Substitutions in a minibinder against a sodium:proton antiporter

The target is a sodium:proton antiporter from Actinomycetes.

Target sequence: MIPNPLRIGVYAGWLAGEVIRGALRIGVDVITPDLRMSPAIVALPLHCETDLEISTMASSITITPGTITLGIAPRTGDSPPTLYVHALYGQDRDSLIEELREMERRLLVMTRGRRAGERAMEGEPA

Starting binder sequence: NYKIKMLKKQIKEFLITEEEDINRVKAAVKKADDDGDDEDEKYFVKFFIKIFKKLKKLAYFFIIKALKILKKLNQ

Here is the predicted structure of the unmutated complex.
Amino acid sequence: MIPNPLRIGVYAGWLAGEVIRGALRIGVDVITPDLRMSPAIVALPLHCETDLEISTMASSITITPGTITLGIAPRTGDSPPTLYVHALYGQDRDSLIEELREMERRLLVMTRGRRAGERAMEGEPA
Amino acid sequence: NYKIKMLKKQIKEFLITEEEDINRVKAAVKKADDDGDDEDEKYFVKFFIKIFKKLKKLAYFFIIKALKILKKLNQ
Repeated sequence: MIPNPLRIGVYAGWLAGEVIRGALRIGVDVITPDLRMSPAIVALPLHCETDLEISTMASSITITPGTITLGIAPRTGDSPPTLYVHALYGQDRDSLIEELREMERRLLVMTRGRRAGERAMEGEPA
Repeated sequence: NYKIKMLKKQIKEFLITEEEDINRVKAAVKKADDDGDDEDEKYFVKFFIKIFKKLKKLAYFFIIKALKILKKLNQ
């Protein structure tokens, strides 16, 4: 049995690194004369299934400097749960989406284990 | 000032989202308690909440410091 606190610690450590990285990005922007902010709103369909997973994903996005979860659309019929995310640096939508999917992958690895979490990310959001 | 406006928006959303997220997590913990079925899930939620609050305080302090620096630079 793999203890949940160990996996929580791994995710929390990675997330702390992301908070620091976001803080550095904002810090560089603050001290430069150029305007680097290019805000965007993206819809992020999720592979997350439980309310705990969805809430954790939304909170992780919001505590990361530079991104905020604006809203959560719950699963309806065949539509997956979807987060609406405001990003301060959203000029490259594909890169933003990939960063958010990496966060989701690590979250699902935390909640489901490495194999199941990575397998969950391989399909289309459900 | 555009950068200051954006940082204030992030702070405001921290406060609004914090309450909503806390309520959702509290409901999940209460449901696990009422069911009595999943000690691992209940323990996970309680432990994660403690870590998450610490990370949030760190991010909040950084955003406040960045806002103060921007205000000084605009004077």

All structures and binding outcomes described here are computed predictions, and none has been measured.

Round 1 applies Q10H+A66N to the starting binder, and the result is predicted to bind better. In the binder's first helix, Q10 hydrogen bonds to the backbone of target G66 and T67 and rests against target I68. H10 keeps the bond to target G66 and lies against target G66, T67, I68 and L88. In the second helix, A66 only grazes the target, whereas N66 hydrogen bonds to the backbone of target A23 and meets target I26. Both new side chains combine a backbone bond with close packing, so either could be responsible. The pair is carried forward in the best design so far.

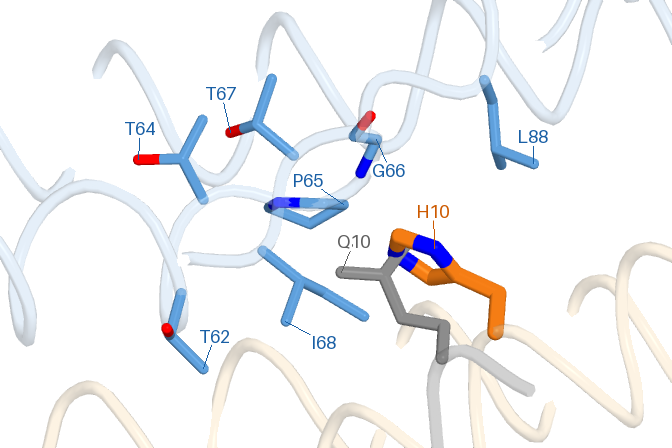
Q10H near target G66, T67, I68 and L88, with the old side chain in gray, the new one in orange and target residues in blue. Each close-up shows one of several predicted models, with close polar atoms joined by dashes; the discussion ignores those that don't recur across predictions.

Round 2 tries K3Y+D40I, which is predicted to bind far more weakly than the best design so far. In the first helix, K3 forms a salt bridge with target D29 and hydrogen bonds to the backbone of target D29, T32 and D34. D40, in the second helix, touches target I2. The variant cannot be placed reliably on the target, so its contacts are unknown. Tyrosine lacks lysine's charged amino group, a plausible cause, although D40I may contribute. Neither substitution is kept.

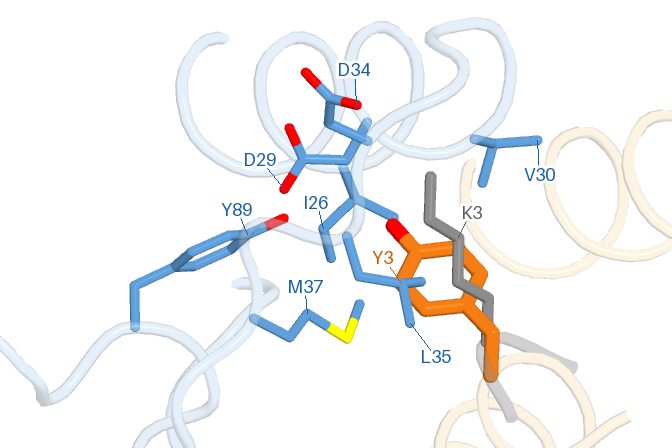
K3Y with target D29, D34, L35 and M37.

In round 3, K31R+I69F comes out behind in the prediction. K31 in the first helix pairs with the charge of target D51, while I69 in the second sits against target V30. Arginine keeps the charge and phenylalanine stays hydrophobic, but both change size and shape. The modelled complex is too uncertain to show which change matters, and both are dropped.

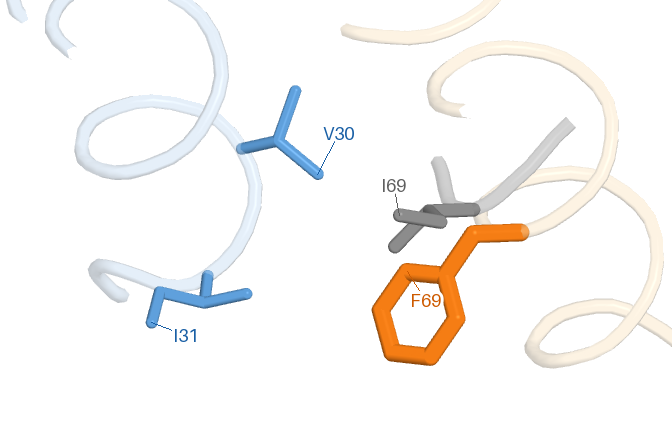
I69F beside target V30 and I31.

Round 4 makes the single substitution E18S, and the binder is predicted to bind much more tightly. Both side chains at this first-helix position only brush target T62. Elsewhere, binder T17 gains contact with target T62, and binder A59 shifts from target I63 to P65. These small changes do not explain so large an effect. One inference is that a long, charged glutamate is costly near target T62 and I63, where it may lose water without finding a partner. S18 is carried forward.

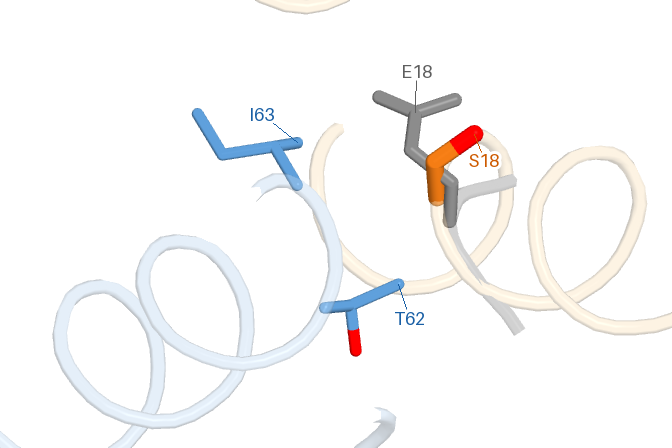
E18S next to target T62 and I63.

With I69S, in round 5, the design is predicted to bind worse. I69 lies against target V30, which serine hardly reaches. Binder D21 also loses contact with target A58, while binder E41 picks up target I2. A small hydroxyl side chain probably covers the target's valine less well than a branched hydrocarbon does, and I69 stays.

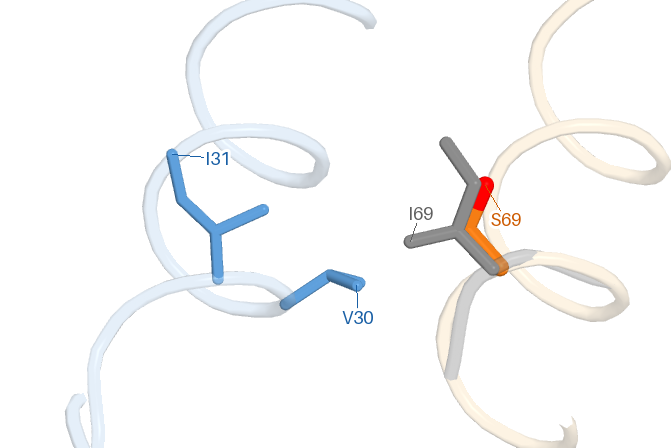
I69S beside target V30 and I31.

Round 6 combines K3H+D21T+D33S and comes out far behind in the prediction. H3 still touches target L35, but the salt bridge and backbone hydrogen bonds of K3 are gone, and binder L7 loses target I26. Further along the first helix, D21T trades a hydrogen bond to target T62 for one to target S59. Binder position 33 has no lasting contact in either form. Losing the lysine's network is the likeliest cause, though this combination cannot isolate it. The set is discarded.

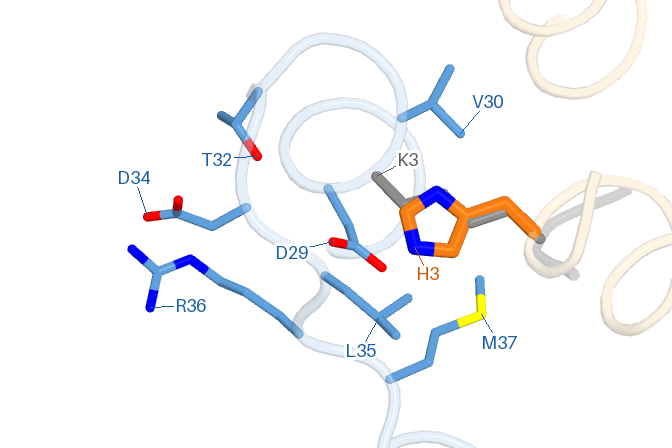
K3H among target D29, T32, D34 and L35.

Round 7 introduces I63M in the binder's second helix, and this is predicted to bind better. Isoleucine and methionine both lean on target P65. Meanwhile binder F52 exchanges target S60 for T56, and binder F44 loses target L52. The contacts give no clear reason for the gain, but a flexible, unbranched methionine may settle more easily against the proline ring. M63 joins the best design so far.

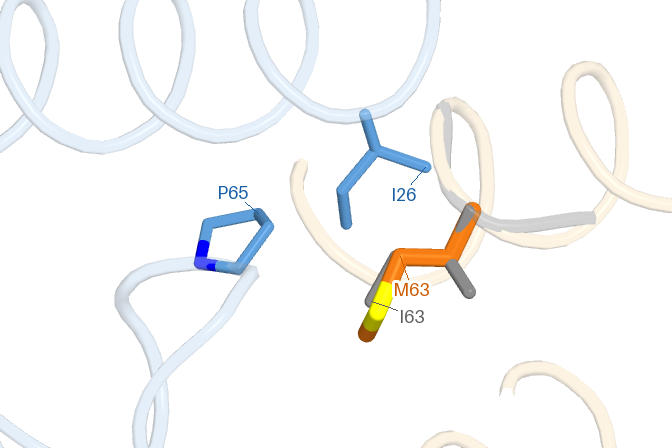
Binder substitution I63M with target I26 and P65.

In round 8, F44M leaves predicted binding about the same. F44, in the second helix, touches target I2, P5 and I8. Methionine retains target P5 and I8, and binder V45 takes up the contact with target I2. This nonpolar patch seems to accept either an aromatic ring or a flexible hydrophobic chain. The design keeps F44.

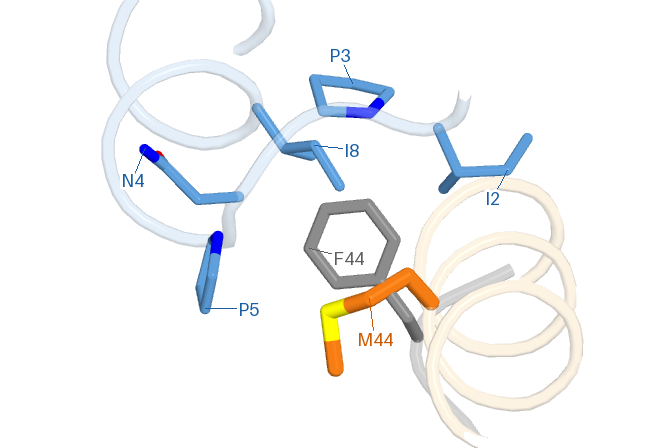
F44M near target I2, P5 and I8.

Round 9 tests A28I, which comes out ahead in the prediction. In the first helix, A28 contacts target D51 and L52, whereas I28 contacts only target D51. Binder F44 regains target L52, but binder D21 loses its hydrogen bond to target T62, binder V25 its packing against target S55, and binder K31 its salt bridge to target D51. The contacts do not account for the improvement, although the larger side chain may alter how the helices sit. I28 is retained.

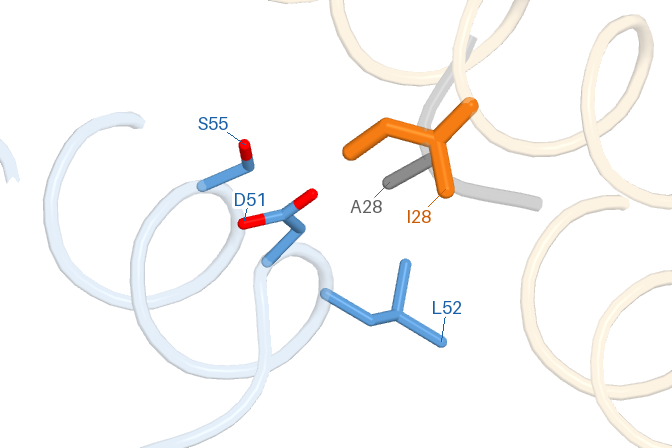
A28I facing target D51, L52 and S55.

Round 10 makes F44M again, now alongside I28, and predicted binding is essentially unchanged. Here F44 reaches target P3, I8, L52 and M110, while M44 lies against target I2, P5 and I8. The hydrogen bond from binder D21 to target T62 also returns. One set of hydrophobic contacts appears to be exchanged for another of similar value, and F44 remains.

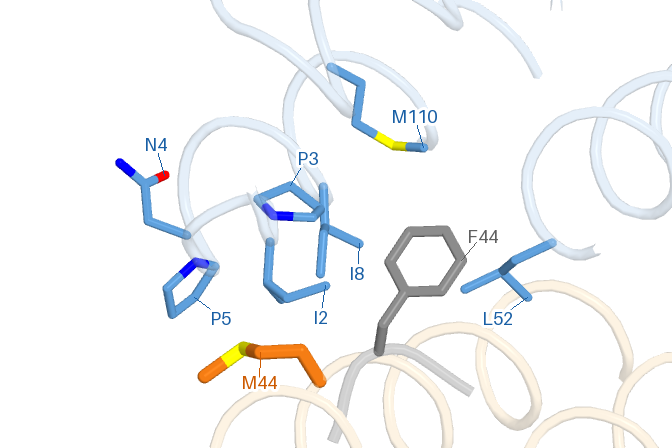
F44M with target I2, P3, P5, I8, L52 and M110.

Y43D, in round 11, comes out level in the prediction. Y43 in the second helix rests on target P5, and aspartate makes no persistent contact. Since the whole ring can go without an evident cost, its contact with the proline probably contributes little. The substitution is not adopted.

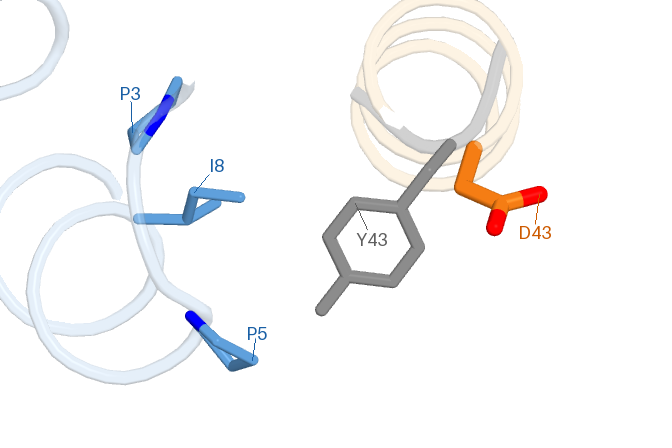
Y43D near target P3, P5 and I8.

Round 12 pairs K3E+R24Y, and the variant is predicted to bind far worse. E3 loses the lysine's hydrogen bonds and salt bridge and puts a negative charge close to target D29. Neighboring binder Y2 also loses target L35. In the same helix, R24 touches target I72, while Y24 touches target S55. Turning attraction into repulsion is the most plausible explanation, though R24Y may share the cost. Both are set aside.

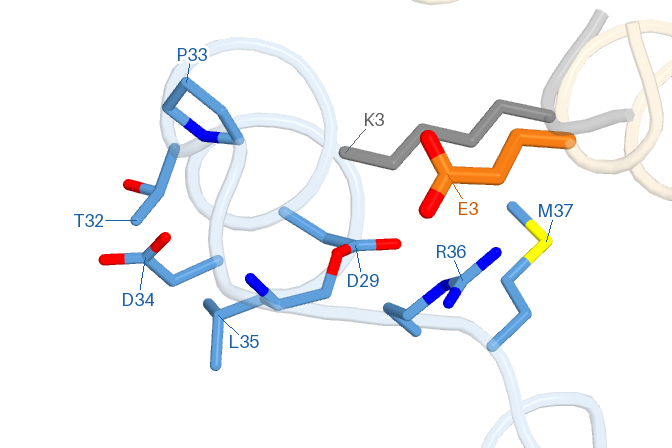
K3E among target D29, T32, D34 and L35.

In round 13, Y43F is predicted to bind about as well as the best design so far. Either ring contacts target P5, so the hydroxyl appears dispensable. Together with Y43D, this suggests a tolerant position at the edge of the interface. Y43 is left in place.

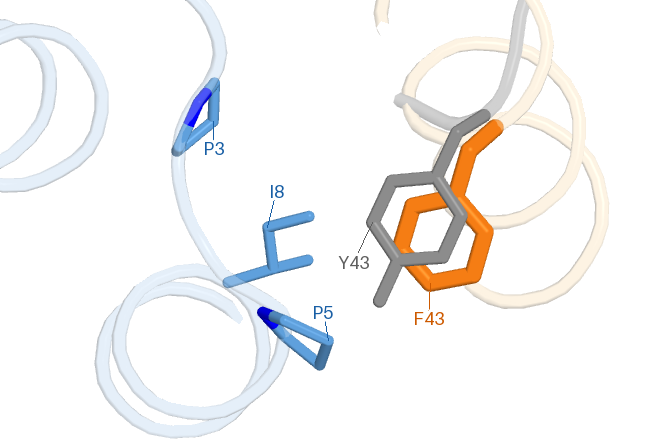
Y43F near target P3, P5 and I8.

Round 14 makes S18N, with no appreciable change in predicted binding. Serine skims target T62, and asparagine skims both target T62 and I63. Binder L55 gains a contact with target I63 as binder K56 loses one. The similar showing of serine and asparagine supports the idea that the earlier gain comes from removing glutamate's charge or length. S18 stays.

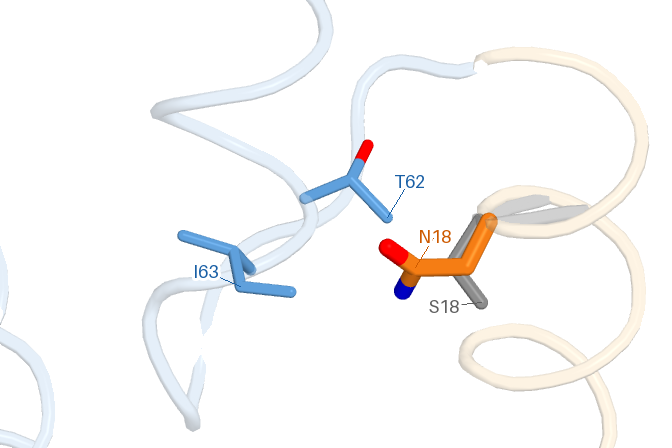
S18N next to target T62 and I63.

Round 15 tries V25Y+I28Q, and the prediction is roughly a tie. V25 in the first helix scarcely meets target S55, whereas Y25 presses against it and hydrogen bonds to the backbone and side chain of target T56. Q28 replaces contact with target D51 by a hydrogen bond to target S55. Binder D21 gains a bond to target S59, but binder V45 loses target L52 and binder F52 loses target I63. New hydrogen bonds replace bonds to water, so their net benefit can be small, and lost hydrophobic contact may offset it here. The pair is not kept.

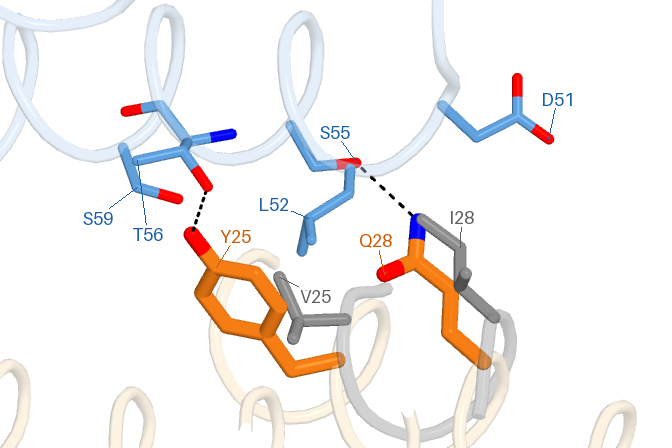
V25Y+I28Q with target D51, S55 and T56.

In round 16, V25L+E41L+V45A is predicted to bind more tightly. Where V25 lightly touches only target S55, L25 extends loosely across target L52, S55, T56 and S59. In the second helix, E41 and V45 both sit against target L52, which L41 and A45 merely graze. Binder F44 gains target T111, and binder L55 replaces binder K56 against target I63. Removing a charge beside the target's leucine or redistributing hydrophobic bulk could help, but the contacts single out no substitution. All three are carried forward.

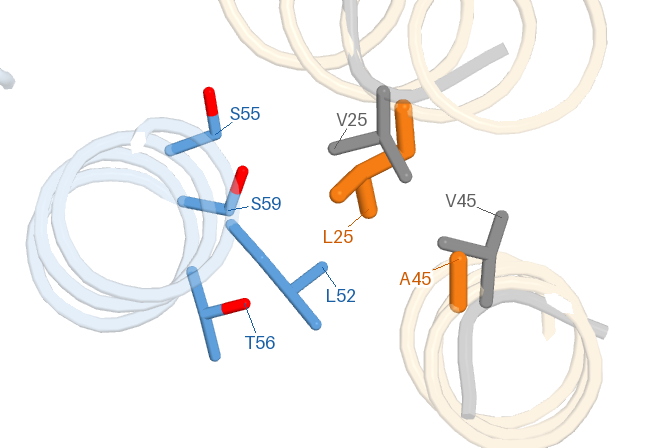
V25L+V45A with target L52, S55, T56 and S59.

Round 17 applies D40E+F62I+L70F, all in the second helix, and the design is predicted to bind more weakly. D40 hydrogen bonds to the backbone of target M1 and I2 and also touches target P3. The longer E40 loses the bond to target I2 and the contact with target P3. I62 retains target A23 and F70 retains target V30, while binder F52 loses target L15. Aspartate's shorter reach may suit the start of the target chain, though the altered hydrophobic shapes could matter too. These substitutions are dropped.

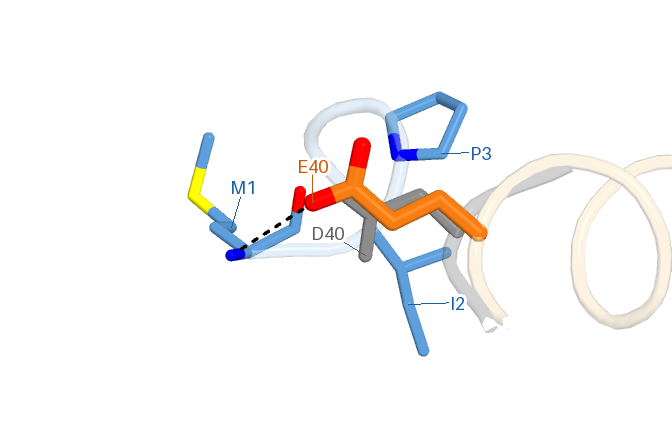
D40E beside target M1, I2 and P3.

The best design overall comes from round 16 and carries Q10H+E18S+V25L+A28I+E41L+V45A+I63M+A66N. It is predicted to bind far better than the start, and its interface is modelled with confidence.

Final binder sequence: NYKIKMLKKHIKEFLITSEEDINRLKAIVKKADDDGDDEDLKYFAKFFIKIFKKLKKLAYFFMIKNLKILKKLNQ

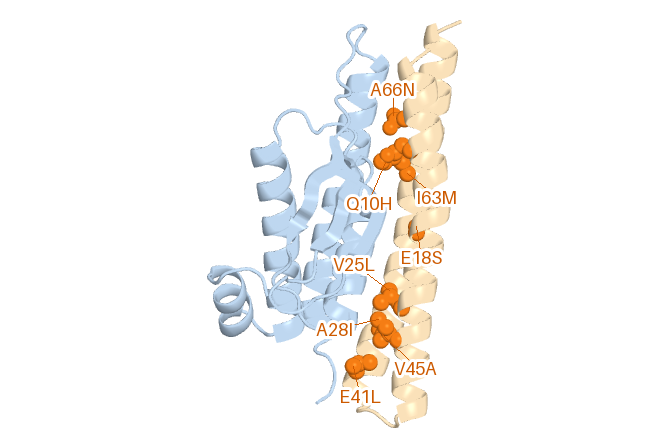
The whole final complex, with the target in pale blue, the binder in pale orange and side chains that differ from the start as orange spheres.

Against this target, the predictions favor a long hydrophobic face on the binder's second helix. Binder F44, F47 and F48 gather around target I8, binder F52 and L55 cover target L15 and I63, and binder I69, L70 and L73 surround target V30. Many of these positions are never varied, so their role is inferred from the model. Among those tested alone, binder position 44 accepts phenylalanine or methionine, 63 prefers methionine to isoleucine beside target P65, and 69 prefers isoleucine to serine, while 43 is tolerant. On the first helix, isoleucine is favored over alanine at 28. Binder L25, L41 and A45 are supported only as a group.

The favored designs also use polar side chains to reach the target's backbone. Lysine at binder position 3 does so while pairing with target D29, and every variant that replaces it is predicted to bind far worse, although each carries other changes. Binder H10 at target G66, binder D40 at target M1 and I2, and binder N66 at target A23 follow the same pattern, again on evidence from combined substitutions. At binder position 18, a small neutral polar residue does well. The predictions argue against glutamate there, against a negative charge facing target D29, and against giving up hydrophobic cover of target V30.